# Nanobody design against a Lactobacillaceae Fido domain-containing protein

Target, a Fido domain-containing protein from Lactobacillaceae (possibly one domain of it): MRYLKAEELIAVNTAVLMGTAEKSRIHNAKGLASIIALPQQAFFDIEAYPEINEKIGIVFIKIINLHPFEDGNKRTAVMAAVIMAKLNGFQIDFSNHEIAELALRVAKTDESELNYEDVYVAFDQHLHQLG

Starting nanobody, numbered sequentially along the chain: QLQLVESGGGLVQAGGSMRLSCAASGSIFKGMFGWHRQAPGKQRELVAAIRDDSSNNDDSVKGRFTISRDNTKNTVYLQMNSLKVEDTAVYYCARFVFPGEDAEPYWGQGTQVTVSS

Folding the sequences together gives this model.
Amino acid sequence: MRYLKAEELIAVNTAVLMGTAEKSRIHNAKGLASIIALPQQAFFDIEAYPEINEKIGIVFIKIINLHPFEDGNKRTAVMAAVIMAKLNGFQIDFSNHEIAELALRVAKTDESELNYEDVYVAFDQHLHQLG
Amino acid sequence: QLQLVESGGGLVQAGGSMRLSCAASGSIFKGMFGWHRQAPGKQRELVAAIRDDSSNNDDSVKGRFTISRDNTKNTVYLQMNSLKVEDTAVYYCARFVFPGEDAEPYWGQGTQVTVSS
Repeated sequence: MRYLKAEELIAVNTAVLMGTAEKSRIHNAKGLASIIALPQQAFFDIEAYPEINEKIGIVFIKIINLHPFEDGNKRTAVMAAVIMAKLNGFQIDFSNHEIAELALRVAKTDESELNYEDVYVAFDQHLHQLG
Repeated sequence: QLQLVESGGGLVQAGGSMRLSCAASGSIFKGMFGWHRQAPGKQRELVAAIRDDSSNNDDSVKGRFTISRDNTKNTVYLQMNSLKVEDTAVYYCARFVFPGEDAEPYWGQGTQVTVSS
């Protein structure tokens, strides 16, 4: 399982801001660290997020909700999901519109009301293994 | 916010068995949960964890404690067998809270387990 490093996520944020007036800047360093650690968290060797759709889903949700960057968090969450899938031998088949709408739904829903499982199911339905 | 209420504790003779329950105010599906305990004068320690069909426990209780769950009842259980005096503690159920989350785990009142010799 290949996980994103902090410098890779910063590079993704930089890339999604290219051609805009916005600069890549860390807003929440603690949140960034959490996002990098979360998909591989385990206790007594039990993974908190055992499936690829859950690992991608929690990274996606937390980029949007913890706001690790000053700008471009929704776009960064989308691109990070695509890259994380590719690094692990999967392809995401959401249209650009579909995954943007998912990101908007996460952003507009208070975290205490967000059904995380709905996000995981959405990724499960749109991930397929390459080769 | 998901609320958790522990029950099932009490006084039990060494070598005996007891089952603790952790009732949730909402769905426990896909959540990761643990049972913790705090003996007098000691720090709270995780003794068992569960996620879906995967569960495990600390070496100190291996083979004696079993964590389980029932999604239809939104309840997490701790079956404790071959109880020892050193198992005496207040037992707490909690959903795991990870670094960068907004809040610490909710620690309710817990349920007292007292093992007599």

All structures and binding changes here are computed predictions, not laboratory measurements.

## The CDR2 and CDR3 loops

Q: What do F98W and P99L, neighbours in the nanobody's CDR3, do to the starting design?

A: Predicted affinity holds about steady, so the starting design remains the parent sequence, on which edits are made. Phe98 rests against target Gln41, Phe43 and Ala48, while the larger Trp98 meets target Lys62 and Leu66 instead. Leu99 loses proline's faint contact with target Gln41. One set of contacts may compensate for the other.

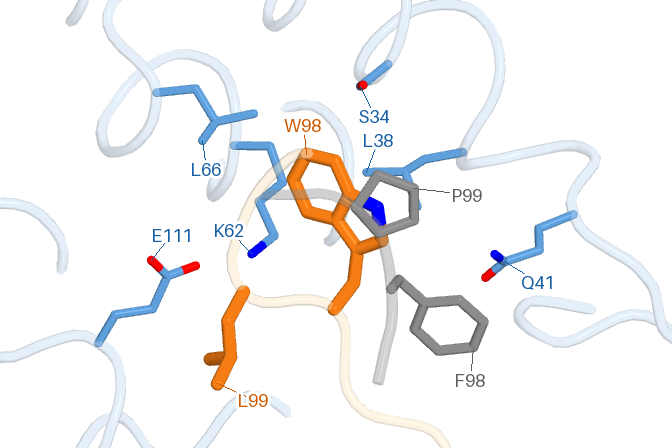
F98W and P99L with target Gln41, Lys62 and Leu66; old side chains are gray, laid onto the new pose, new ones orange and target residues blue. Here and below, any dashes link polar atoms that lie close in one sampled model; the description keeps to bonds found in a majority of the models.

Q: How does a design with S55T and D58Y in CDR2 fare?

A: Predicted affinity falls, and both edits are dropped. In the parent sequence, Ser55 grazes target Ile46 and Asp58 lies against target Phe44. The variant has no reliably predicted placement, so its contacts cannot show which edit is responsible.

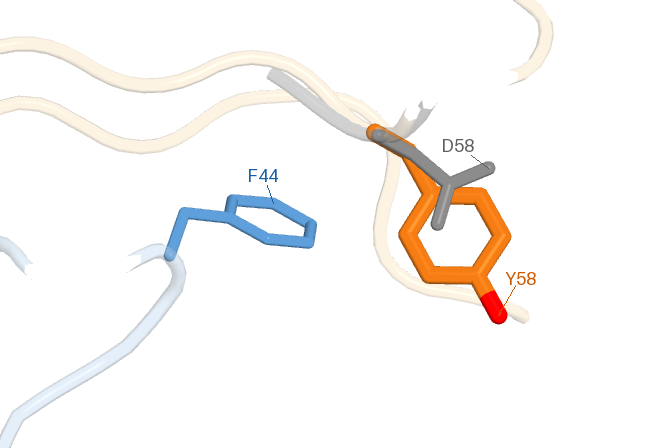
D58Y on the earlier design's pose, with target Phe44.

Q: What follows from R51K in CDR2 together with P105Y in CDR3?

A: Predicted affinity rises, and this design becomes the parent sequence. Lys51 keeps arginine's positive charge and its interactions: a salt bridge to target Glu54, a hydrogen bond to the backbone of target Ala48, and contact with target Pro50. Tyr105 brushes target Phe43, where proline had no lasting contact. Elsewhere, binder Arg95 pairs with target Glu117, and binder Phe98 and Glu101 gain backbone hydrogen bonds to target Lys62 and Ser34, respectively. CDR3 seems to settle differently, though neither edit can be credited alone.

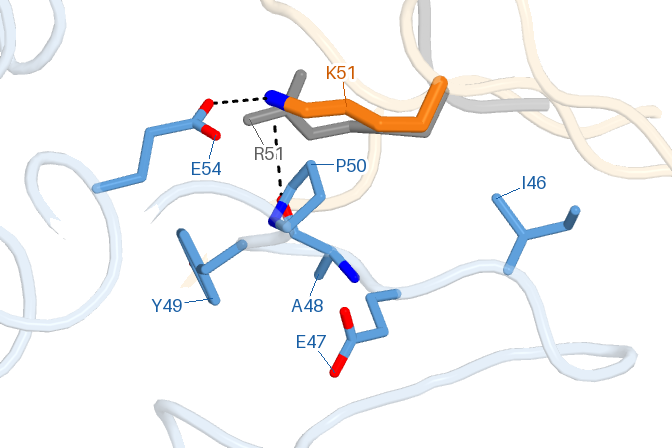
R51K with target Ala48, Pro50 and Glu54.

Q: What happens when CDR3 takes G100V and D102Y?

A: The pair lowers predicted affinity and is not kept. Gly100 only skims target Lys62, Asp102 has no consistent partner, and the variant cannot be placed with confidence. Branched valine might restrict a loop shape that glycine allows, but the contacts do not establish a cause.

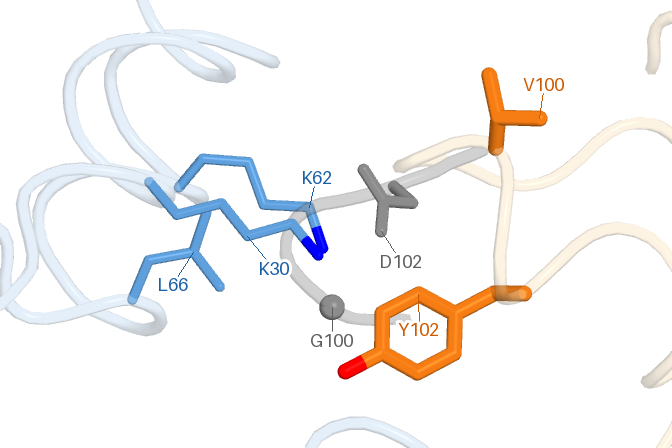
G100V and D102Y on the earlier design's pose, with target Lys30, Lys62 and Leu66.

Q: What is the combined effect of F96I, F98L, G100E and Y105N in CDR3?

A: Predicted affinity is essentially unchanged, and the parent sequence stays. Ile96 covers target Phe43 as Phe96 does. Leu98 leans on target Lys62 but gives up Phe98's backbone hydrogen bond to it, along with contacts to target Leu38, Gln41 and Tyr49. Glu100 and Asn105 lose their predecessors' light contacts, while binder Lys30 and Glu101 release target Glu117 and Ser34. The contacts do not explain why these losses cost so little.

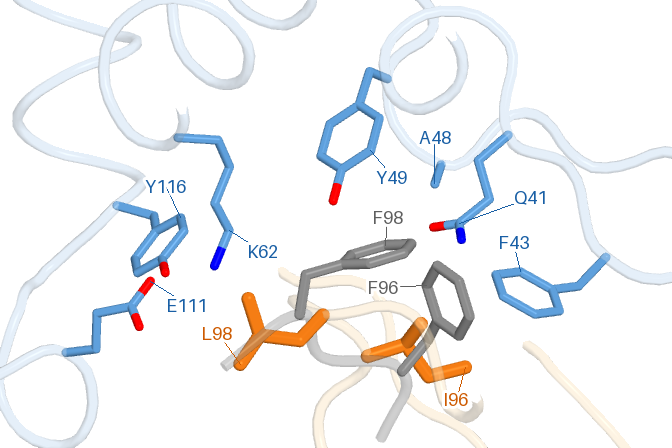
F96I and F98L with target Gln41, Phe43, Tyr49 and Lys62.

Q: How do the charged CDR3 edits G100D and Y105R compare with the parent sequence?

A: They leave predicted affinity about level and are not carried forward. Position 100 trades a glancing contact with target Lys62 for one with target Gln41. Arg105 lacks tyrosine's light touch on target Phe43, and binder Glu101 loses its backbone hydrogen bond to target Ser34. These contacts appear to matter little in this parent sequence.

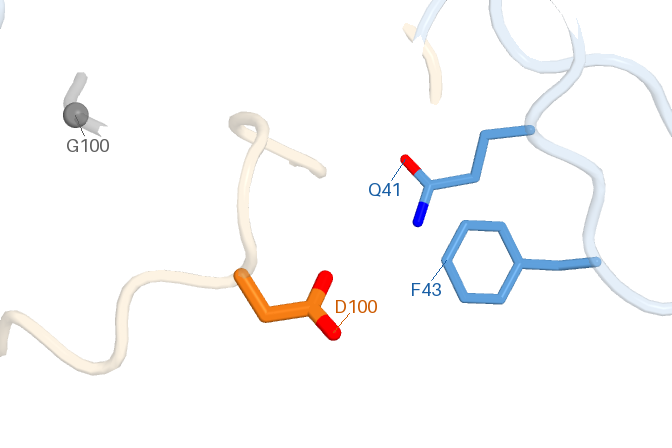
G100D with target Gln41 and Phe43, the old binder laid onto the new pose.

Q: What does D58Y in CDR2 do on its own?

A: Predicted affinity falls sharply, and the edit is discarded. Asp58 sits against target Phe44, whereas the tyrosine variant has no dependable pose. Pairing two aromatic rings can be favourable, but there may be too little room here. This suggests that D58Y also contributes to the earlier fall alongside S55T.

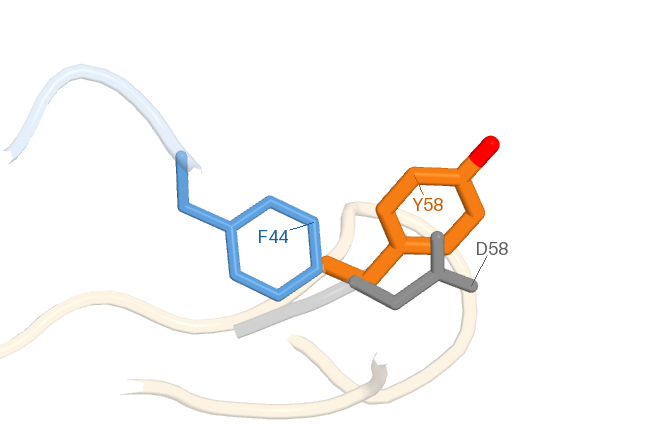
D58Y with target Phe44.

## The middle of CDR3 and position 52 of CDR2

Q: What comes of the single CDR3 edit P99R?

A: Predicted affinity rises sharply, giving a new parent sequence. Pro99 only grazes target Lys62 and Glu111. Arg99 hydrogen-bonds to the backbone of target Glu111 and Leu114, lies against target Tyr116, and bonds to target Lys62 through its own backbone. Arginine's reach and multiple hydrogen-bond donors probably suit these backbone carbonyls, which neither proline nor leucine can engage that way.

Elsewhere, binder Ala49 meets target Phe44 and binder Gly100 bonds to target Gln41. The gain comes despite some lost contacts, including binder Arg95's salt bridge, and despite binder Asp52 now lying near the like-charged target Glu51.

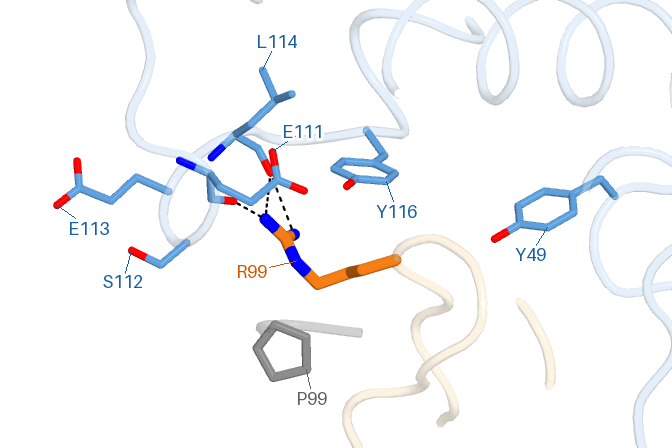
P99R with target Glu111, Leu114 and Tyr116, the old binder laid onto the new pose.

Q: How does the design respond to D52L in CDR2 and A103P in CDR3?

A: There is a rise in predicted affinity, and both edits join the parent sequence. Asp52 sits near the negative charges of target Glu51 and Glu54, while neutral Leu52 nestles against target Pro50 and Glu51. Pro103 reaches target Phe43, where alanine made no stable contact. Binder Lys30 also gains salt bridges to target Glu51 and Asp124, although binder Gly100 loses its bond to target Gln41. Reduced repulsion and new nonpolar contact are both plausible causes, and this design cannot separate them.

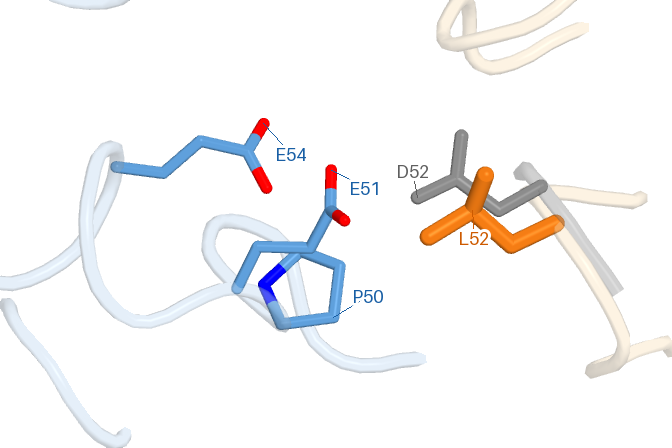
D52L with target Pro50, Glu51 and Glu54.

## Charged and aromatic positions across the loops

Q: What results from K30Q in CDR1 with Y105F in CDR3?

A: Predicted affinity falls steeply, so the parent sequence stands. Gln30 lacks the charge behind Lys30's salt bridges to target Glu51 and Asp124. Phe105 removes the hydroxyl from a ring that just reaches target Phe43. The lost charge seems the likelier cause, but the edits come together and the variant has no trustworthy pose.

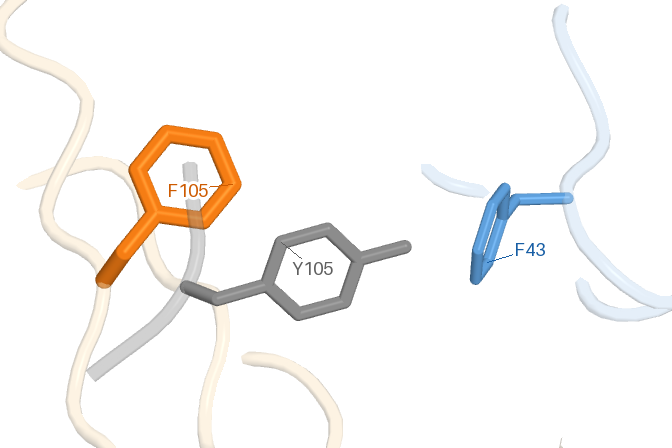
Y105F on the earlier design's pose, with target Phe43.

Q: Where do E101I and Y105W in CDR3 take the design?

A: They bring a large fall in predicted affinity and are left behind. Glu101 contacts target Gln41 and makes a backbone hydrogen bond to it, whereas Ile101 bonds through its backbone to target Lys62 and touches target Leu66. Trp105 engages target Phe43 more fully than tyrosine does. However, the pose shifts, separating binder Lys30, Ala49 and Leu52 from target Asp124, Phe44 and Pro50, respectively. The new contacts apparently fail to repay those losses.

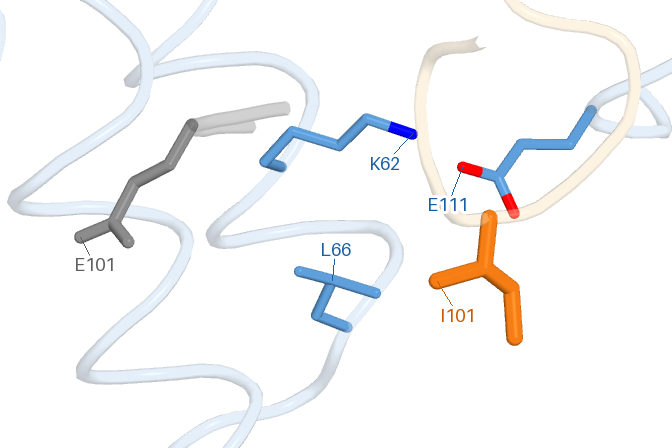
E101I with target Lys62, Leu66 and Glu111, the old binder laid onto the new pose.

Q: What about K51F, S55N and N57D in CDR2, plus R95K in CDR3?

A: Predicted affinity falls far below that of the parent sequence, which is retained. Phenylalanine cannot reproduce Lys51's salt bridge to target Glu54 or its hydrogen bond to target Ala48. Binder Ser55, Asn57 and Arg95 make only marginal contacts, with target Ile46, Phe44 and Glu117. K51F is therefore the main suspect, although four edits and an uncertain pose leave the cause open.

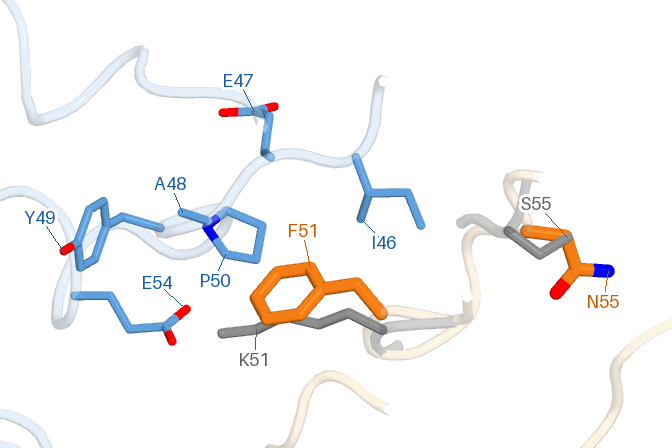
K51F and S55N on the earlier design's pose, with target Ile46, Ala48, Pro50 and Glu54.

Q: How do two leucines in CDR3, F98L and E101L, perform?

A: Predicted affinity falls, and neither is kept. Leu98 retains Phe98's contacts with target Ala48 and Tyr49 but misses target Phe43. Leu101 keeps the backbone hydrogen bond to target Gln41 without glutamate's packing against it, and binder Gly100 loses its backbone bond to target Tyr49. The ring at 98 may matter more in this pose, since F98L also appears in an earlier design with little net change.

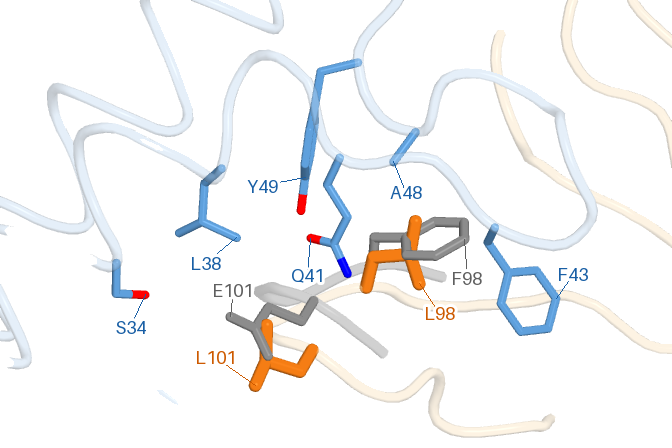
F98L and E101L with target Gln41, Phe43, Ala48 and Tyr49.

Q: What happens when Y105W is paired with E101Q in CDR3?

A: This design lowers predicted affinity and is set aside. Like Ile101, Gln101 leaves target Gln41 for target Lys62 and Leu66, while Trp105 presses on target Phe43. Binder Lys30, Ala49 and Leu52 lose the same contacts as in the E101I design. The shared tryptophan may drive this rearrangement, but it is never tested alone.

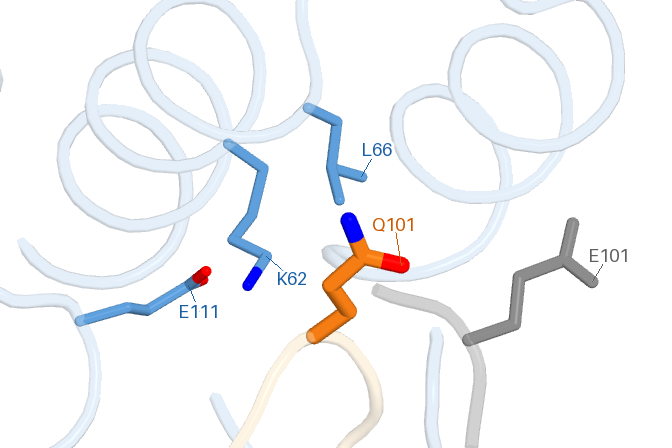
E101Q with target Lys62, Leu66 and Glu111, the old binder laid onto the new pose.

## The target loop around Phe43, Phe44 and Ile46

Q: What does N57Y in CDR2 do by itself?

A: Predicted affinity hardly moves, and the parent sequence is unchanged. Asparagine and tyrosine both just brush target Phe44, so the added ring seems to find little extra surface.

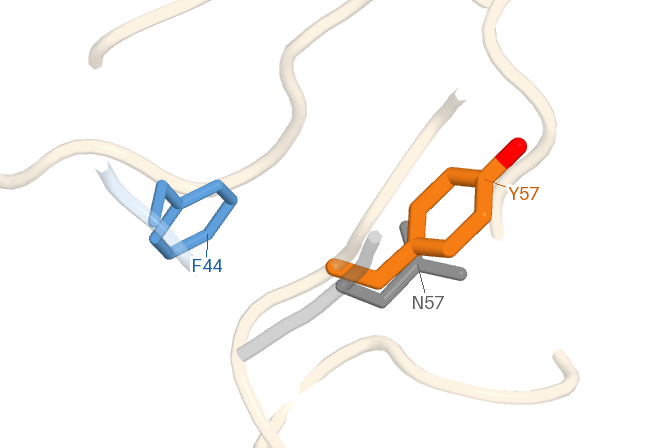
N57Y with target Phe44.

Q: What is the outcome of M32F in CDR1, S54A and N57Y in CDR2, and E101A in CDR3?

A: Predicted affinity rises, and all four edits are kept. Met32 contacts target Ile46, while Phe32 spans target Phe43, Ile46 and Ala48. Ala54 and Tyr57 stay at the fringe of target Ile46 and Phe44. Ala101 preserves both packing and the backbone hydrogen bond with target Gln41, suggesting that glutamate's charge is dispensable. Binder Tyr105 settles onto target Phe43, while binder Lys51 loses its hydrogen bond to target Ala48. Phe32's broader nonpolar coverage is a plausible explanation, though no design isolates it.

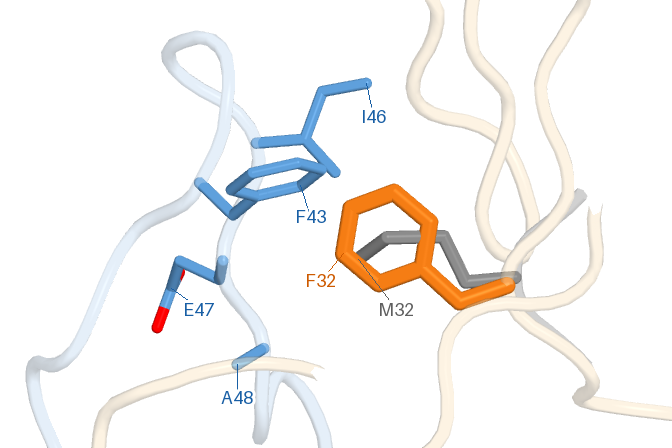
M32F with target Phe43, Ile46 and Ala48.

## The whole interface

This last design is the best overall, with a confidently modelled interface and predicted affinity far above the start: QLQLVESGGGLVQAGGSMRLSCAASGSIFKGFFGWHRQAPGKQRELVAAIKLDASNYDDSVKGRFTISRDNTKNTVYLQMNSLKVEDTAVYYCARFVFRGADPEYYWGQGTQVTVSS

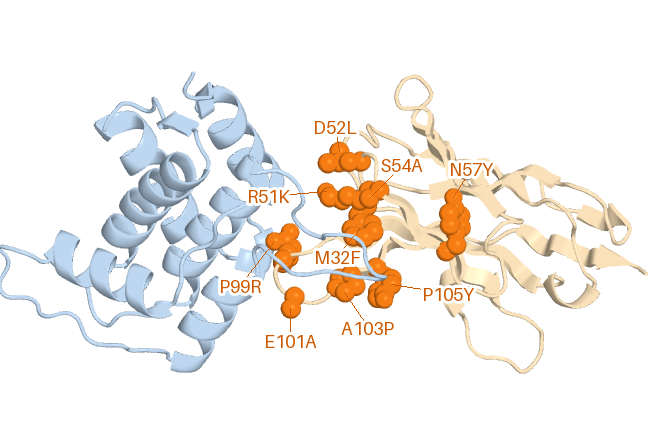
The final complex, with the target pale blue, the binder pale orange and side chains that differ from the start as orange spheres.

The predictions favor nonpolar cover for the target loop from Phe43 to Tyr49. Binder Phe32, Phe96, Phe98, Pro103, Tyr105 and framework Leu46 gather around target Phe43, while binder Leu46, Ala49 and Asn56 meet target Phe44. The clearest single gain is arginine at binder position 99, which reaches the backbone of target Glu111, Ser112 and Leu114.

Facing acidic target Glu51 and Glu54, the predictions favor lysines at binder positions 30 and 51 and a neutral, nonpolar residue at 52. Alanine suffices at 101 to hold target Gln41. They disfavor tyrosine at binder position 58 and, on the weaker evidence of combined edits, tryptophan at 105 or loss of the positive charge at 30 or 51.